The target is a STAS domain-containing protein from a Leptospiraceae bacterium, and the sequence here may be a single domain of it. The site is a largely hydrophobic helical surface bordered by loops, and the binder is an antibody Fv with heavy and light chains.

Target sequence: MGEDFKLSIEYEKDGTIPVIYLEGEITSEADEDISSAYSSIPSELKKKVVIEFSKTMYINSAGIATLIGLITKASEAQGKIEFSGLNSHFKKVMDIVGLADFVVIHDSLEQALEN

Starting binder: VH: QVQLVQSGAEVKKPGSSVKVSCKASGGDSNIQILGWVRQAPGQGLEWVGSVMIGLGKPNYARKFQGRVTITADKSSNIAYMELTSLRFEDTAVYYCAREPVNPSSDDGGGWVRQIDVWGQGTTVTVSS VL: QSALTQPPSASGSPGQSVTISCTGTYNDVEDFEFVSWYQQHAGKVPKLMIFENSQRPSGVPDRFSGSKSGNTASLTVSGLQAEDEADYYCSSYVLSLKTFVFGGGTKLTVL

Computed backbone of the complex, before any changes:
């Protein structure tokens, strides 16, 4: 795709908080990678998983659908998805889609890791 | 290609409740938000509320808060609208509607939420 | 308090152009950023004619056009035909209220 999609996962705060970093464009092509990354997280660490958007350049409807699926899956497993690194544009997108009601949106990754 | 098929007409007494269903089929399946719009005889269109399939949190127009419950079943792609404490003025056609959310077609990066597909309508008549 | 105001009626002769206005009165300047227009013939379901202020869905004739300037959106029907006689509604999603709002409707008569 035009902007190289990249995903990495790091276990922050002494290995207790998984953070999935999303870079580039989040479209239907990213769905399988994002789903796989989430599934790879040990179940005992899924109580809080942070999705980090600081290097995200673009999200379309298919990308949003992937995020909805993740939130639903986490809820069914009694886990939680939280967001960090959204710029003001993407925060507005989360509002118009309605996702802002279902996830904690932190101003920074540092703030996400404090709780 | 998207079709919204609604349950059949209802005749109800004042003070009772009605539950209308809407099944979505066909089309893409990205973000699925199903809404309800009603139209009393000879009157305009009035949005009632909506629900996102999957996450299940509804939003309601203020006029209906407390009397309406909108739910959805993710596995069947069916949304429901239940209106309680029915009054004569609730007599209307109740339309199910799809509310897609997409990036705008320009380069501005905006996002658009709109109603694009309508169900056939369900007539609810409240009479003694 | 956000509302969309339309004239209750409009008319034109076959072949002429008619423009229907839709003016937002709102608490937030961004509340009516994108306006859609719906056509409803008597006894029929509404049909989307214009979305994103000026875009036409596939199958809608190009004699239907939309525009927006400030808080006023316009639907223009050129080359007016008898079958254009219908009610026309504007609508927008109001983000600050998380609701859709419809205008009161305009009955278009073809003379």
């Amino acid at each position: 795709m035009g902007e190289d999609f990249k995903l990495s996962i790091e276990y922050e705060k002494d290995g207790t908080i998984p953070v999935i970093y999303l870079e580039g464009e989040i479209t239907s092509e990213a769905d399988e990678d994002i789903s796989s990354a989430y599934s790879s997280i040990p179940s005992e660490l899924k109580k809080k998983v942070v999705i980090e958007f600081s290097k995200t350049m673009y999200i379309n409807s298919a990308g949003i659908a992937t995020l909805i699926g993740l939130i639903t899956k986490a809820s069914e497993a009694q886990g939680k998805i939280e967001f960090s690194g959204l710029n003001s544009h993407f925060k507005k997108v989360m509002d118009i889609v309605g996702l802002a009601d279902f996830v904690v949106i932190h101003d920074s990754l540092e703030q996400a890791l404090e709780n | 290609q998207v079709q919204l098929v609604q349950s059949g007409a209802e005749v109800k007494k004042p003070g009772s409740s009605v539950k209308v269903s809407c099944k979505a089929s066909g089309g893409d399946s990205n973000i699925q938000i199903l809404g309800w719009v009603r139209q009393a005889p000879g009157q305009g269109l009035e949005w009632v509320g909506s629900v996102m399939i999957g996450l299940g949190k509804p939003n309601y127009a203020r006029k209906f808060q407390g009397r309406v419950t909108i739910t959805a079943d993710k596995s069947s792609n069916i949304a429901y609208m239940e209106l309680t404490s029915l009054r004569f003025e609730d007599t209307a056609v109740y339309y199910c509607a799809r509310e897609p959310v997409n990036p705008s077609s320009d380069d501005g990066g905006g996002w658009v939420r709109q109603i694009d597909v309508w169900g056939q309508g369900t007539t609810v008549t409240v009479s003694s | 308090q956000s509302a969309l105001t339309q004239p209750p009626s409009a008319s034109g002769s076959p072949g002429q152009s008619v423009t229907i206005s839709c003016t937002g009165t709102y608490n937030d300047v961004e509340d009516f950023e994108f306006v859609s227009w719906y056509q409803q013939h008597a006894g029929k379901v509404p049909k989307l004619m214009i979305f994103e202020n000026s875009q036409r869905p596939s199958g809608v004739p190009d004699r239907f056009s939309g525009s927006k300037s400030g808080n006023t959106a316009s639907l223009t029907v050129s080359g007016l035909q008898a079958e254009d006689e219908a009610d026309y509604y504007c609508s927008s999603y109001v983000l600050s209220l998380k609701t859709f709002v419809f205008g009161g409707g305009t009955k278009l008569t073809v003379l």

Numbering runs sequentially along each chain. Binder residues are marked heavy or light, and all others belong to the target. Every structure and effect on binding is computed, not measured. Each step is compared with the template, the best design so far.

## Step 1: heavy 57

Problem: How does predicted affinity change with heavy K57R, in CDR-H2?

Solution: It holds about steady, and the template stays. Like lysine, arginine rests against F102, and it also forms a salt bridge with D101. Meanwhile, heavy G109 loses its backbone hydrogen bond to H89. The new charge pair brings no evident net benefit.

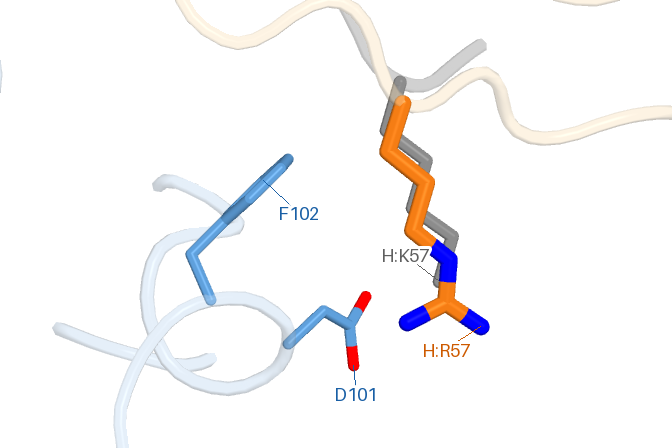
Heavy K57R beside target D101 and F102, with the old side chain gray, the new one orange and target residues blue. In every panel, a dashed line is a polar contact in that particular model; the text follows the consensus of the predictions, so the two can differ.

## Step 2: heavy 55

Problem: Is heavy L55Y, in CDR-H2, expected to enhance or reduce affinity?

Solution: It is expected to reduce it, so leucine stays. Tyrosine touches the same residues, I68, I71, T72 and F102. However, heavy I31 loses V97, while light E33 and light L95 both lose K92. The bulkier ring may be accommodated at the expense of the fit elsewhere.

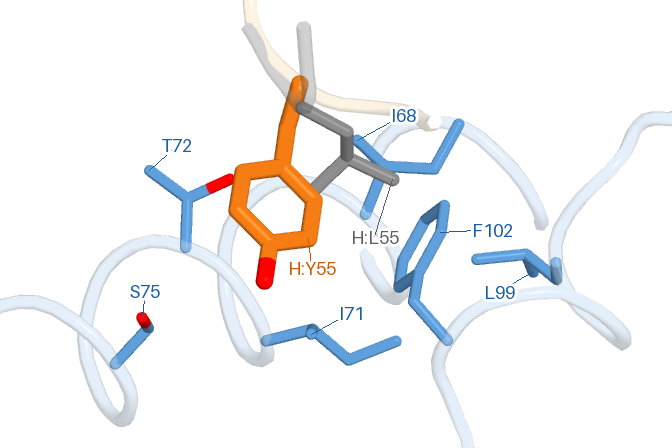
Heavy L55Y among target I68, I71, T72 and F102.

## Step 3: heavy 57

Problem: With heavy K57A, is binding predicted to tighten or loosen?

Solution: It is predicted to tighten, and this becomes the template. Alanine keeps the contact with F102, so the contacts alone don't explain the gain. Since arginine was no improvement, a methyl group may simply suit this aromatic neighbor better than a long, charged chain.

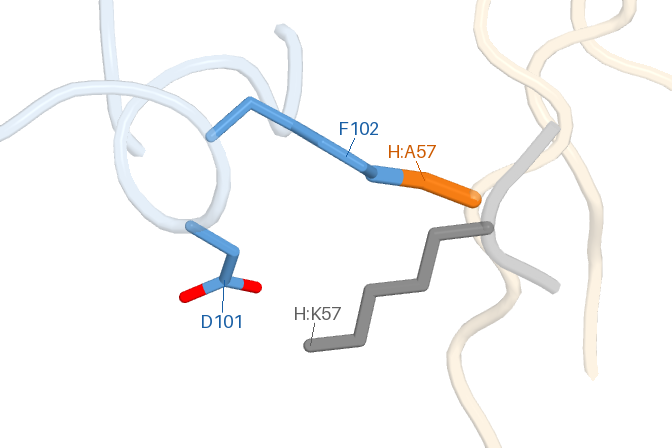
Heavy K57A near target D101 and F102.

## Step 4: heavy 55

Problem: What happens to predicted affinity with heavy L55F?

Solution: It falls, and the replacement is dropped. In this template, leucine lies against I68 and F102. Phenylalanine keeps F102 but trades I68 for I71 and T72, and heavy I31 again loses V97. This ring has no hydroxyl, which suggests that shape was also tyrosine's difficulty.

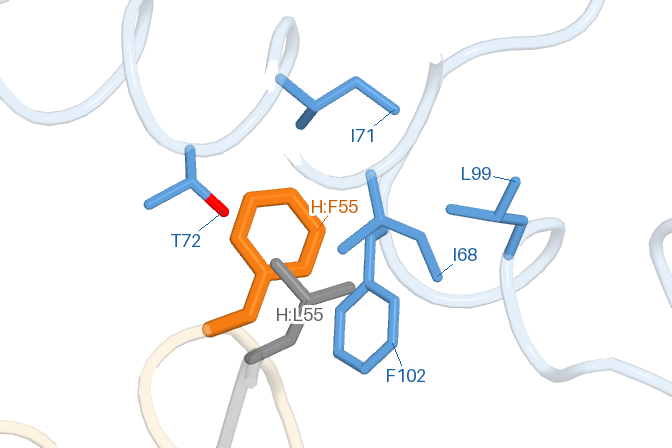
Heavy L55F with target I68, I71, T72 and F102.

## Step 5: heavy 54

Problem: Should we expect heavy G54A, in CDR-H2, to raise or lower affinity?

Solution: It is expected to raise it, and alanine joins the template. Glycine only grazes T72, while alanine brushes both I68 and T72. Nearby, heavy M52 moves from V97 to G98. These small changes explain little, though the added methyl may steady the loop or fill a little space.

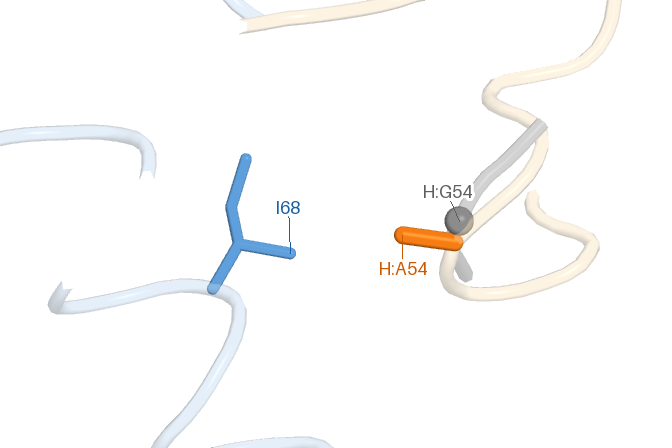
Heavy G54A next to target I68.

## Step 6: heavy 58

Problem: Does heavy P58H, in CDR-H2, tighten or loosen modelled binding?

Solution: Seemingly neither, so proline stays. Neither residue makes lasting contact with the target, which probably explains why such different side chains fare alike.

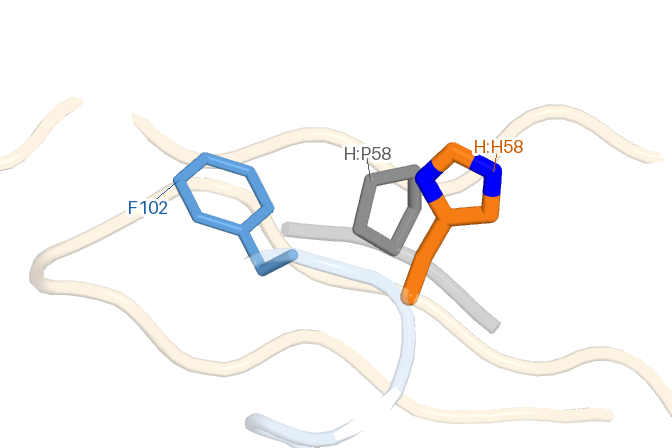
Heavy P58H, shown with target F102.

## Step 7: heavy 113

Problem: Describe the change in predicted affinity from heavy R113G, in CDR-H3.

Solution: It falls sharply, and arginine is kept. Arginine lies against I96 and hydrogen-bonds to its backbone, and glycine does neither. The binder shifts: heavy N30 loses S61 and A62, while heavy I33 and heavy M52 pick up V97, and heavy A57 meets G98. The arginine likely anchors the whole arrangement, although glycine's flexibility could add to the damage.

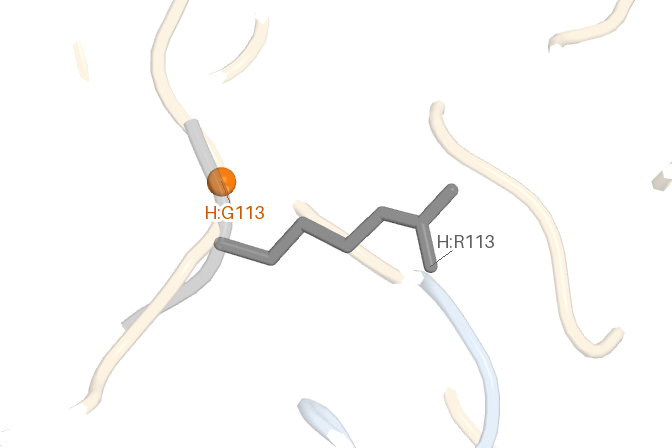
Heavy R113G, with the old binder laid onto the new pose and no target residue close enough to draw.

## Step 8: heavy 55

Problem: Is heavy L55H expected to enhance or reduce affinity?

Solution: It is expected to reduce it greatly, and the template stands. Leucine here touches I68, I71 and F102. Histidine gives up I68 and gains a hydrogen bond to T72, while heavy M52 reaches F102. Hydrogen bonds from heavy N30 to S61 and from heavy G109 to H89 disappear. All three rings have fared worse than leucine, and this polar one seems especially ill suited to the greasy patch.

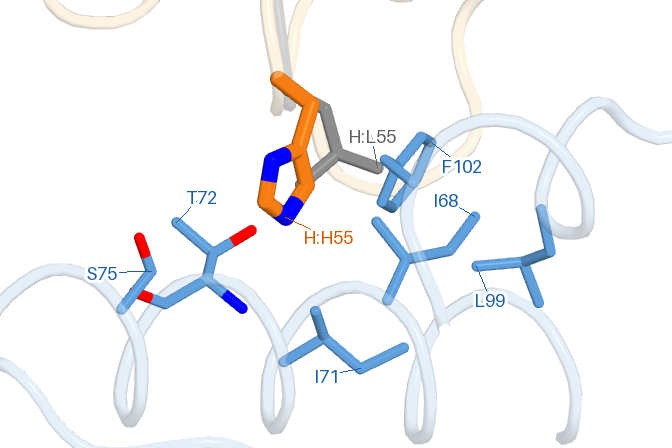
Heavy L55H among target I68, I71, T72 and F102.

## Step 9: heavy 30, 58 and 111

Problem: With heavy N30G/P58Y/W111T, spanning all three heavy CDRs, is binding predicted to tighten or loosen?

Solution: It is predicted to loosen greatly, and none of these is kept. In CDR-H3, tryptophan spreads across N60, S61, I64, V93, I96 and V97, whereas threonine reaches only K92 and I96. In CDR-H1, glycine loses asparagine's hydrogen bond to S61 and its close fit against S61 and A62. Heavy 58 still makes no lasting contact.

The binder shifts, bringing heavy P103 onto I59 and V93 and taking heavy A57 off F102. Losing the broad indole is a plausible cause, but this step cannot separate the replacements.

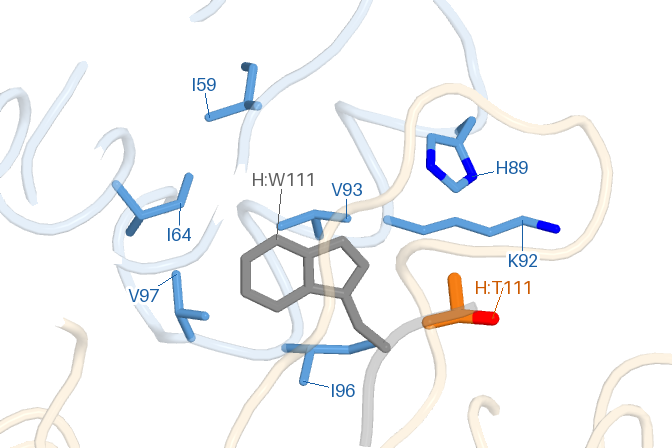
Heavy W111T facing target I64, K92, V93, I96 and V97.

## Step 10: heavy 52, 102 and 109

Problem: How does predicted affinity respond to heavy M52L/N102G/G109Y, in CDR-H2 and CDR-H3?

Solution: It rises, and all three enter the template. Leucine keeps methionine's contact with I68 but not G98. Glycine at heavy 102 gives up a hydrogen bond to S61, and tyrosine at heavy 109 swaps a backbone hydrogen bond to H89 for packing against it. Heavy I31 also loses V97. Better nonpolar fit may outweigh the lost bonds, but no single replacement can be credited.

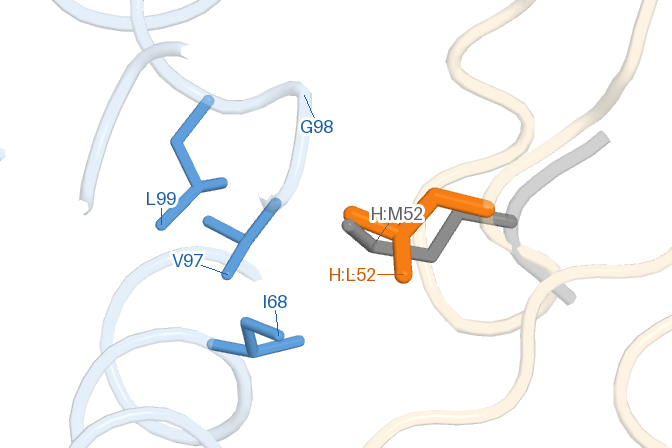
Heavy M52L near target I68, V97 and G98.

## Step 11: light 31

Problem: Is light D31K, in CDR-L1, expected to help or hurt affinity?

Solution: It is expected to do neither, so aspartate stays. Neither side chain holds on to the target. Neighboring light E30 loses its salt bridge with K92, and heavy I31 regains V97. Either these changes offset each other or that salt bridge contributes little.

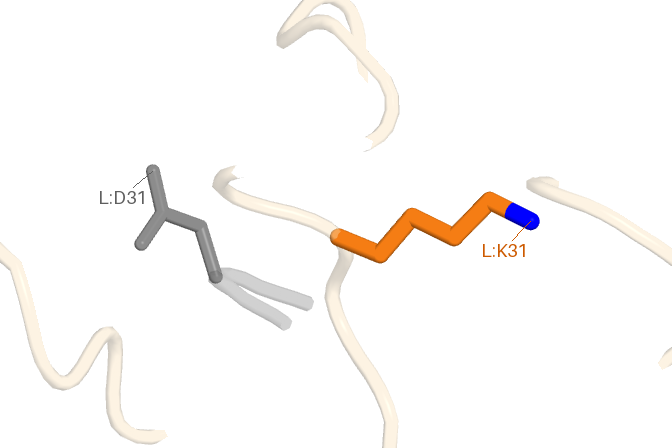
Light D31K, with no target residue near enough to draw.

## Step 12: heavy 55, 109 and 112

Problem: With heavy L55E/Y109D/V112N, in CDR-H2 and CDR-H3, does modelled binding tighten or loosen?

Solution: It loosens greatly in the model, and the set is discarded. Glutamate keeps F102 but loses leucine's contacts with I68 and I71. Aspartate only skims H89, where tyrosine packed, and heavy 112 just brushes I96 either way. Heavy N30 slips from S61 and A62 to A65, and heavy P103 leaves N60. A charge in the hydrophobic patch is a likely liability, consistent with histidine's result, though it is not tested alone.

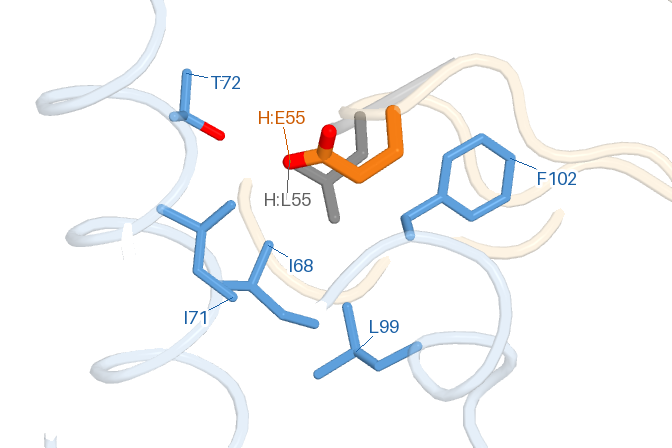
Heavy L55E beside target I68, I71 and F102.

## Step 13: heavy 108

Problem: What does heavy G108P, in CDR-H3, do to predicted affinity?

Solution: It holds about steady, and glycine stays. Glycine hardly meets Y58, whereas proline packs against it and adds a backbone hydrogen bond. But heavy Y109 also turns to Y58 and leaves H89, so the loop appears to trade one foothold for another.

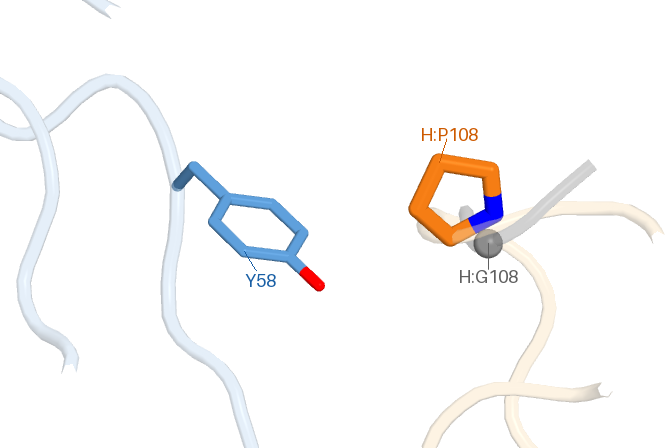
Heavy G108P against target Y58.

## Step 14: heavy 108 and 109, light 95

Problem: Are heavy G108R/Y109R and light L95R, in the two CDR3 loops, together expected to enhance or reduce affinity?

Solution: They are expected to do neither, and the template is unchanged. Neither heavy arginine settles on the target, so the packing on H89 and the faint touch on Y58 are gone. At light 95, leucine touches K92, D95 and I96, and arginine keeps only K92. The contacts don't explain why these losses cost so little, though the positions may be forgiving.

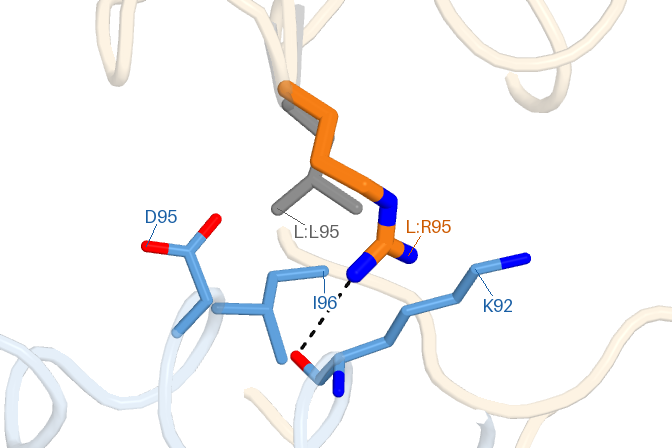
Light L95R with target K92, D95 and I96.

## Step 15: light 93

Problem: With light Y93F, in CDR-L3, is binding predicted to tighten or loosen?

Solution: Seemingly neither, so tyrosine stays. Both rings sit against I96, suggesting that the hydroxyl is dispensable. Light K98 gains a salt bridge with D95 and heavy I31 regains V97, without a clear net benefit.

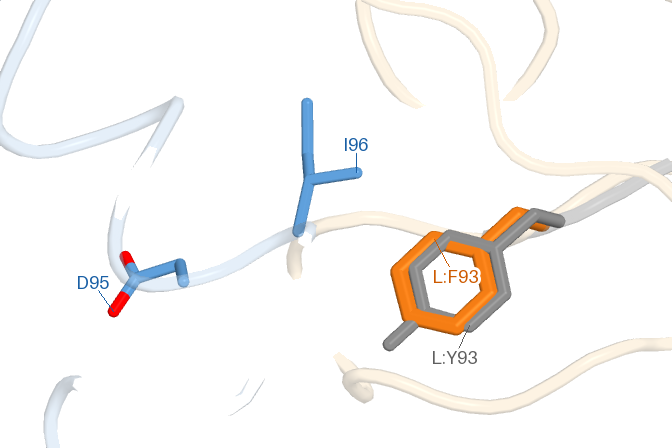
Light Y93F near target D95 and I96.

## What the target wants

The best design is the template from step 10, carrying heavy M52L/G54A/K57A/N102G/G109Y and the original light chain. Its predicted binding is far better than the starting design's, and its interface is modelled with confidence.

Final binder: VH: QVQLVQSGAEVKKPGSSVKVSCKASGGDSNIQILGWVRQAPGQGLEWVGSVLIALGAPNYARKFQGRVTITADKSSNIAYMELTSLRFEDTAVYYCAREPVGPSSDDGYGWVRQIDVWGQGTTVTVSS VL: QSALTQPPSASGSPGQSVTISCTGTYNDVEDFEFVSWYQQHAGKVPKLMIFENSQRPSGVPDRFSGSKSGNTASLTVSGLQAEDEADYYCSSYVLSLKTFVFGGGTKLTVL

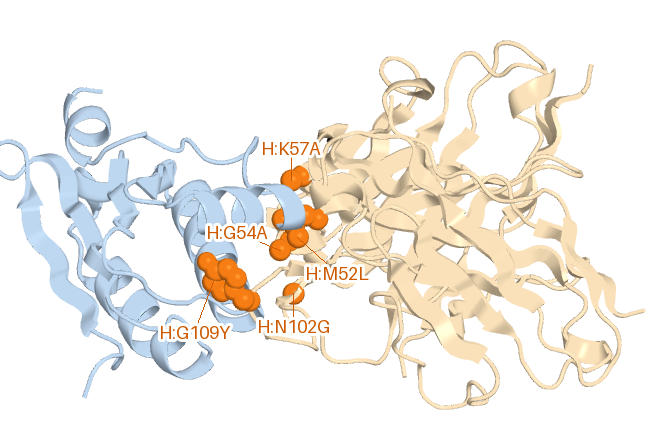
The final complex, with the target pale blue, the binder pale orange and side chains that differ from the start as orange spheres.

The predictions favor a branched, nonpolar leucine at heavy 55, against I68, I71 and F102, with small alanines at heavy 54 and 57. They strongly favor arginine over glycine at heavy 113, where it grips the backbone of I96. Heavy W111, covering the surface from I64 to V97, and heavy N30, bonding to S61, also look worth keeping, although they were only replaced together. Heavy L52, G102 and Y109 are likewise supported only as a group.

Heavy 58 and 108 and light 31 appear more tolerant, and either tyrosine or phenylalanine serves at light 93. The predictions argue against rings, and probably charges, at heavy 55, and against shrinking the large CDR-H3 side chains that meet I96. They give little reason to chase extra salt bridges or hydrogen bonds around the edges, favoring instead a well-fitted hydrophobic center held by a few polar anchors.